The target is a ferritin family protein from a Candidatus Woesearchaeota archaeon.

Target sequence: MEKEFIEALKYALDFEIKGEKIYRSIAENSEDEFVKNTFNGLADDEVVHEKVIKEYMEGKADFSALQKVTLDPKRFFGTVTEEFKQRAKKHGAELKPFDTGIELEKQSIAYYKEQFGKAKTEEAKKFFEFLIKQEEFHLKTLQEAKDFLGDPENFYVEFERWSLEG

Starting minibinder sequence: SLRRRVRRFARALVRRNARFFGIDPSEEEFEGAVDATTDLVVEAIEAAGYDGDDDDPSLLPPTLLVTQQVSLFVVRARLSQ

The two are predicted to dock like this:
């Protein structure tokens, strides 16, 4: 494994560790169960990414841990539904945590795309492409959650519009 | 019915998410991902105490969000090869 590639993996690991800590802090500091559930789920997924990066650096490339759903659909539905019902009685929830998460994911994606472009081996390119895809799942998760939280009825209306338009 | 509605969401969202990630699944793979998404979402809704035949439109945005998030994981776990 090239020295330059190893250093890029160490930096990627640092990104994932910082991301986990930020997401845990957001969850711990929120009184909103939807926010707590969302950000704890993202933090759990970052822990899996940390493990995968460490194992890859040790020559133990096993990606099977990523097949496990880290969000509990049963608990997630309950918190999403409760949040939606509460909006009929209150102002919307704080959106800043989602902006923080979106910015963090965009920074990670930008870095991994840069490393993909610099990669000299197909192995390195495949690994950075894998990391890009993982962070794009997170970005999608955050963007969709933010759109729902900001305006749940419009979130549904936009789905019907694009699903009908093809 | 609840299952029919969730399956409609799942078909649209699995297709969109697979397309977004550059995945072109076989018909069998696609239908399997739709089934897996539908099963997980319906189970979650029923476990939360809904009877499955509730035609309450206020549940549509929450149901859609859960279906979207579950379909992202299913696409990652089953179709991302």
């Amino acid at each position: 494994m090239e020295k330059e590639f190893i250093e890029a993996l160490k930096y990627a690991l640092d990104f994932e560790i910082k991301g986990e800590k930020i997401y845990r802090s957001i969850a711990e500091n929120s009184e909103d169960e939807f926010v707590k559930n969302t950000f704890n789920g993202l933090a759990d997924d970052e822990v899996v990414h940390e493990k995968v990066i460490k194992e890859y650096m040790e020559g133990k490339a096993d990606f099977s841990a990523l097949q496990k759903v880290t969000l509990d659909p049963k608990r997630f539905f309950g918190t999403v539904t409760e949040e939606f019902k509460q909006r009929a009685k209150k102002h919307g929830a704080e959106l800043k945590p989602f902006d923080t998460g979106i910015e963090l994911e965009k920074q990670s994606i930008a870095y991994y795309k840069e490393q993909f472009g610099k990669a000299k081996t197909e192995e390195a390119k495949k690994f950075f492409e894998f990391l890009i895809k993982q962070e794009e799942f997170h970005l999608k998760t955050l963007q969709e959650a933010k759109d729902f939280l900001g305006d749940p009825e419009n979130f549904y209306v936009e789905f019907e519009r694009w699903s009908l338009e093809g | 019915s609840l299952r029919r509605r969730v399956r409609r969401f799942a078909r649209a969202l699995v297709r969109r998410n697979a397309r977004f990630f550059g995945i072109d699944p076989s018909e069998e793979e696609f239908e399997g991902a739709v089934d897996a998404t539908t099963d997980l979402v319906v189970e979650a809704i029923e476990a939360a105490g809904y009877d499955g035949d509730d035609d309450d439109p206020s549940l549509l945005p929450p149901t859609l969000l859960v279906t979207q998030q579950v379909s992202l994981f299913v696409v990652r776990a089953r179709l991302s090869q």

All structures and outcomes here are computed predictions, with no experiment behind them.

The binder's Phe73, in helix 3, rests against the target's Val69 and Leu71. What does adding a hydroxyl with F73Y do?

The mutant is predicted to bind better and becomes the parent, the design on which further swaps are made. Tyr73 holds no steady contact with the target, and the binder's Pro61 loses the target's Phe148, so the contacts do not explain the gain.

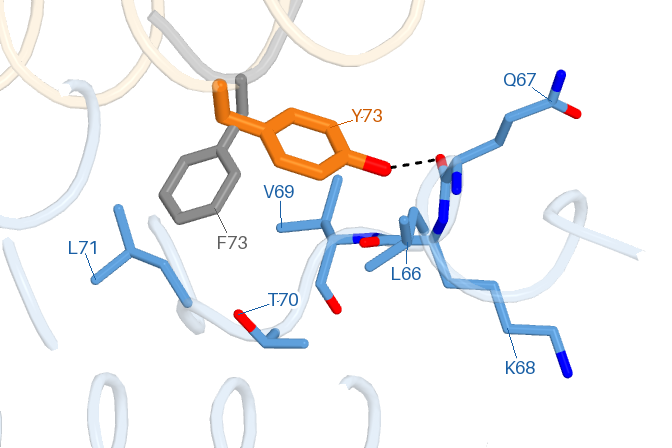
F73Y, with the old side chain in gray, the new one in orange and target residues Leu66 through Leu71 in blue. The close-ups each come from a single predicted structure, whose polar contacts are dashed; the discussion ignores those that don't recur across predictions.

Ala77 in binder helix 3 only grazes the target's Gln67. Does the bulkier A77V make a difference?

Predicted binding is about the same, and the parent stays. Val77 finds no lasting partner, which suggests that its extra carbons go unused.

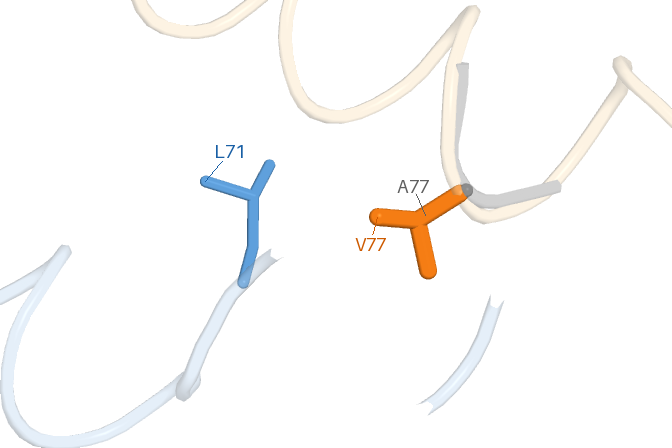
A77V beside the target's Leu71, with the old binder superimposed on the new pose.

The binder's Leu59, early in helix 3, has no consistent contact with the target. How does L59P fare?

This swap is predicted to destabilize the complex greatly and is dropped. Pro59 meets the target's Tyr156, but the binder's Pro61 loses that same ring, among other shifts. Proline restricts the backbone and lacks an amide hydrogen, so it may distort the start of the helix.

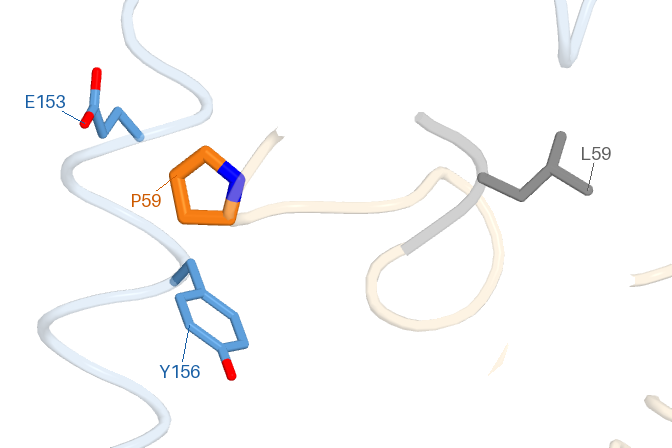
L59P near the target's Glu153 and Tyr156, with the old binder superimposed on the new pose.

Gln68 in binder helix 3 lies against the target's Glu144. What happens when Q68F puts an aromatic ring there?

The mutant is predicted to bind far more weakly, so Gln68 stays. Phe68 reaches the target's Phe34, Glu144, Ala145, Phe148 and Phe155, but the binder's Leu65 loses Phe155, and its Pro61 loses the target's Pro152 and Tyr156. The ring probably makes room for itself by displacing its neighbors.

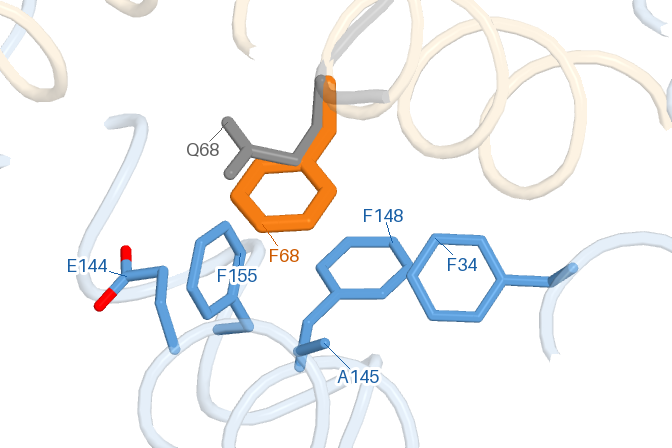
Q68F among the target's Phe34, Glu144, Phe148 and Phe155, with the old binder superimposed on the new pose.

The adjacent binder residue, Gln69, touches the target's Phe76 and Thr141 and hydrogen bonds to the Thr141 backbone. What follows from Q69E, which keeps the shape and adds a charge?

Predicted binding is much worse, and the swap is discarded. Glu69 loses those contacts and sits near the target's Glu83. Charge repulsion is a likely cause, along with the loss of an amide that can donate a hydrogen bond.

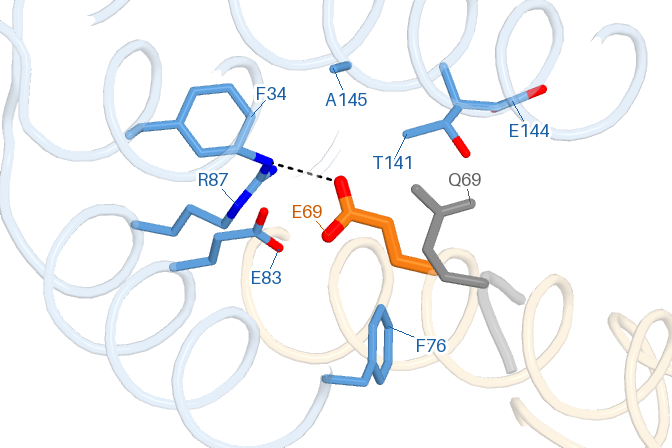
Q69E with target residues including Phe76, Glu83 and Thr141.

Pro61, early in binder helix 3, leans on the target's Pro152 and Tyr156. How does P61F compare?

It is far inferior by the score and is not kept. Phe61 adds the target's Phe84, Phe148 and Glu153 to those partners, but the binder's Gln69 loses its hydrogen bond, while its Phe9 and Leu65 lose the target's Tyr156 and Phe155, respectively. The large ring may wedge the helix out of place.

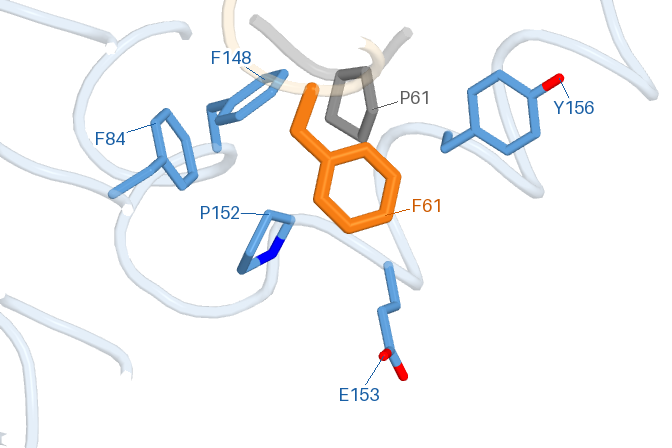
P61F among the target's Phe84, Phe148, Pro152, Glu153 and Tyr156.

In the parent, Ala44 of helix 2 touches the target's Phe77. What is the effect of the longer, charged side chain in A44E?

The score hardly moves, and the parent stands. Glu44 still touches Phe77, and the binder's Arg76 gains the target's Val69. The carboxylate can probably stay in water, at little cost or benefit.

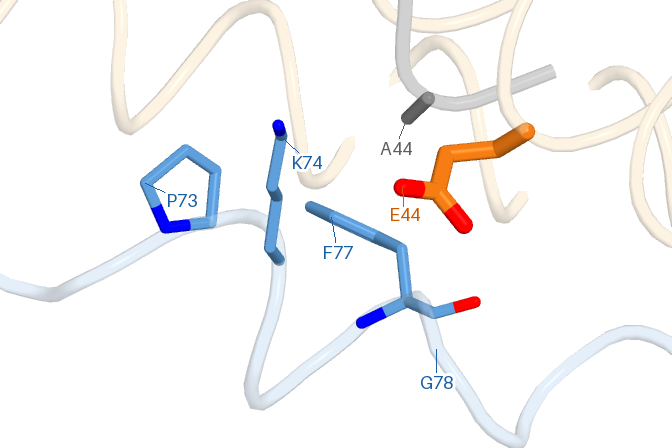
A44E beside the target's Pro73, Lys74, Phe77 and Gly78.

Leu13 in binder helix 1 presses against the target's Phe159. What does the smaller, more polar L13T do?

The mutant is predicted to bind more weakly, so Leu13 is retained. Thr13 only brushes Phe159, and is probably too short to cover the ring as leucine does.

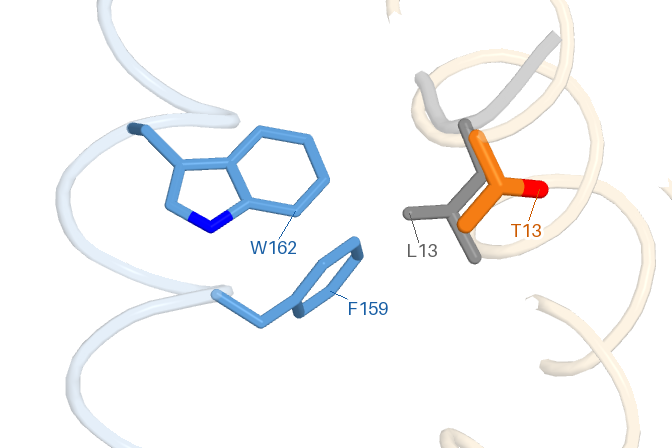
L13T near the target's Phe159 and Trp162.

Arg16 in binder helix 1 lies on the target's Trp162, close to the like charge of the target's Lys140. Does the neutral ring of R16Y change matters?

Predicted binding is essentially unchanged, and Arg16 stays. Tyr16 contacts both Lys140 and Trp162, and several contacts shift elsewhere. The repulsion it removes may have been mild, since long charged side chains can bend apart.

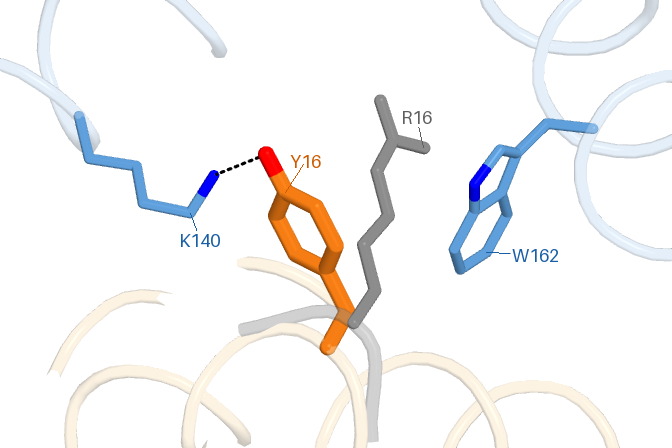
R16Y beside the target's Lys140 and Trp162.

Leu65 in binder helix 3 nestles among the target's Phe34, Val80, Phe148 and Phe155. How does this pocket respond to L65F?

The swap is predicted to stabilize the complex, and the mutant becomes the parent, keeping F73Y. Phe65 holds those partners and adds the target's Phe76, Glu144 and Ala145. Farther along, the binder's Tyr73 and Ala77 gain the target's Phe137 and Lys68, respectively. A ring probably fills this aromatic pocket more completely than leucine.

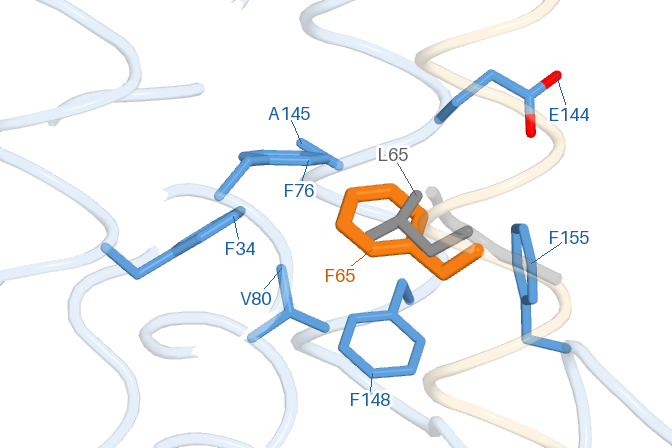
L65F among target residues including Phe34, Phe76, Val80, Phe148 and Phe155.

Phe20 in binder helix 1 rests on the target's Lys140. What comes of offering that lysine a polar neighbor with F20Q?

By the score, the mutant is inferior, and it is set aside. Gln20 still touches Lys140, while the binder's Ala77 loses the target's Lys68. An aromatic face may suit lysine's hydrocarbon stem and positive tip better than an amide does.

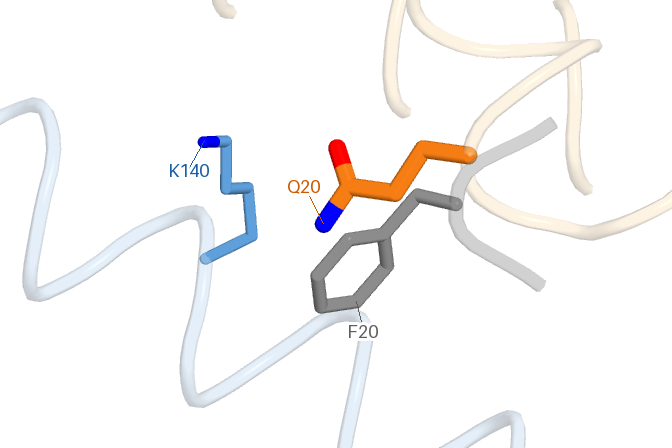
F20Q beside the target's Lys140.

The binder's Leu59 still has no regular partner on the target. What does L59F bring?

The mutant is predicted to bind about as well as the parent and is not adopted. Phe59 reaches the target's Phe77, apparently to little effect. Tolerance of a ring here suggests that the trouble with L59P lies in proline's backbone constraints.

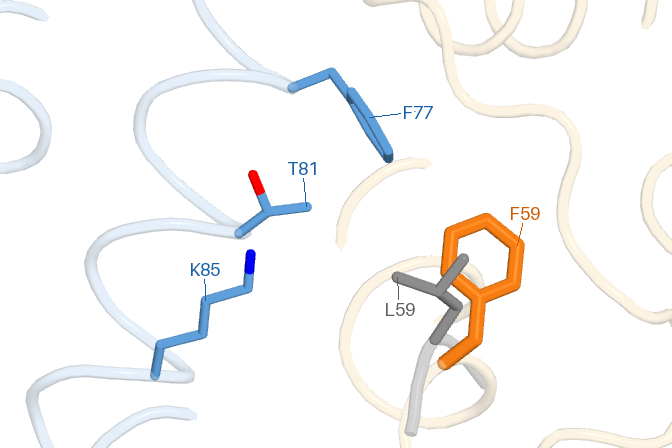
L59F near the target's Phe77, Thr81 and Lys85.

The binder's Pro61 now touches the target's Phe84, Pro152, Glu153 and Tyr156. How does P61I turn out?

This mutant is predicted to bind more tightly and takes over as the parent. Ile61 adds the target's Phe148. The binder's Arg76 gains a hydrogen bond to the target's Thr70, and its Gln81 meets the target's Gln67, although its Phe9 loses Tyr156. Isoleucine reaches the same residues as phenylalanine does in P61F, but Gln69 keeps its hydrogen bond, so the smaller side chain may fit with less strain. The comparison is imperfect because only this parent carries L65F.

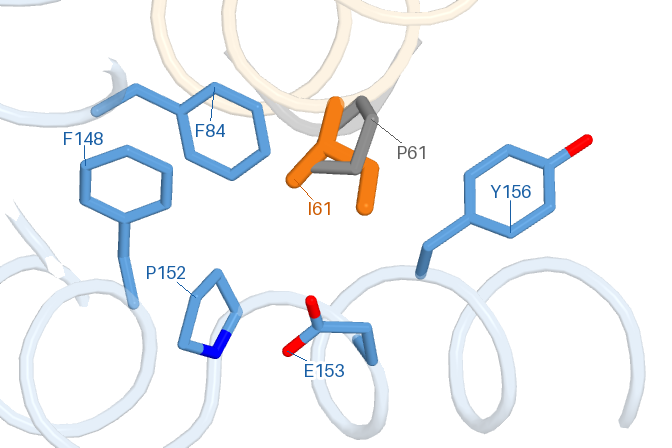
P61I among the target's Phe84, Phe148, Pro152, Glu153 and Tyr156.

Leu64 in binder helix 3 contacts the target's Phe155, Tyr156 and Phe159. What does shortening it with L64V do?

The score is about level, and Leu64 remains. Val64 gives up Phe155 but keeps the other rings. The loss may matter little because the binder's Phe65 also covers Phe155.

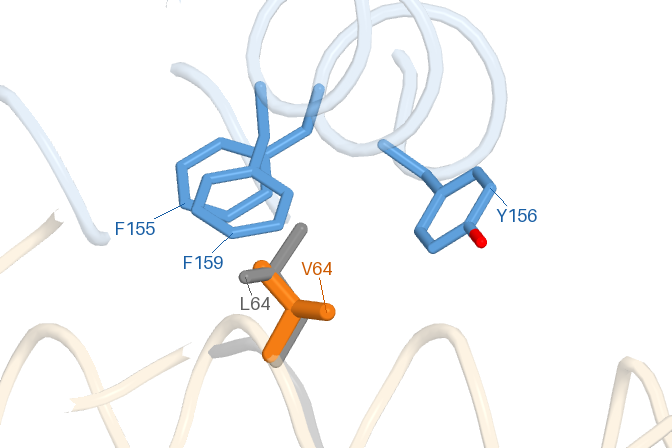
L64V beside the target's Phe155, Tyr156 and Phe159.

Ala48 in binder helix 2 sits against the target's Phe77. Does enlarging it with A48L matter?

The predicted stability of the complex scarcely changes, so the parent is kept. Leu48 also reaches the target's Lys74, but touching a flexible lysine here probably buries little extra surface.

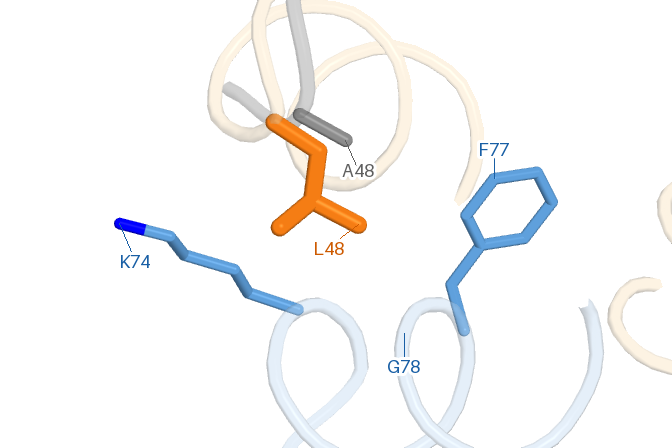
A48L near the target's Lys74, Phe77 and Gly78.

The binder's Phe20 still lies against the target's Lys140. What about the larger ring system of F20W?

The mutant is predicted to bind much like the parent, and Phe20 stays. Trp20 likewise contacts only Lys140. Together with F20Q, this suggests that a ring is useful here but extra size adds little.

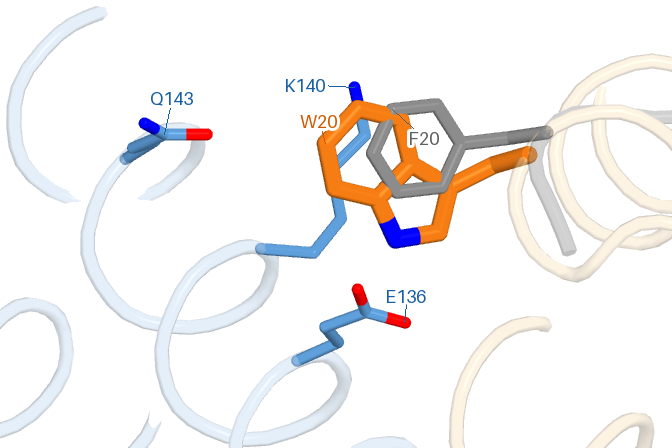
F20W near the target's Glu136, Lys140 and Gln143.

The best design carries F73Y, L65F and P61I, all in helix 3. It is predicted to bind far better than the starting design, and its interface is modelled with confidence.

Final sequence: SLRRRVRRFARALVRRNARFFGIDPSEEEFEGAVDATTDLVVEAIEAAGYDGDDDDPSLLIPTLFVTQQVSLYVVRARLSQ

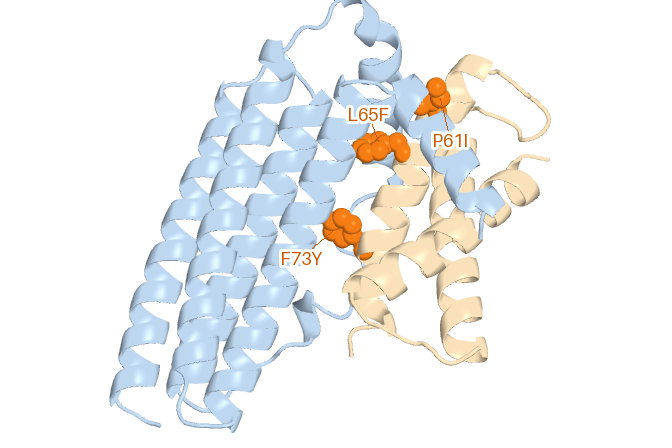
The final complex, with the target in pale blue, the binder in pale orange and side chains that differ from the start as orange spheres.

The predictions favor a binder that lays well-fitted hydrophobic side chains from helix 3 along the target's aromatic surface. Binder position 65 prefers phenylalanine to leucine in the pocket lined by the target's Phe34, Phe76, Phe148 and Phe155, and position 61 does best with the medium-sized isoleucine. Tyrosine is favored at 73, for reasons that remain unclear. Polar binder residues belong here too: Gln68 beside the target's Glu144, Gln69 bonded to the target's Thr141 backbone, and Arg76, never varied, in a salt bridge with the target's Asp45. In helix 1, the predictions favor leucine at 13 against the target's Phe159 and an aromatic ring at 20 against its Lys140.

The swaps tried at binder positions 16, 44, 48, 64 and 77 make little predicted difference. The changes to avoid are proline at 59, a negative charge at 69, smaller polar residues at 13 or 20, and phenylalanine at 61 or 68, where the ring gains contacts of its own while other binder residues lose theirs.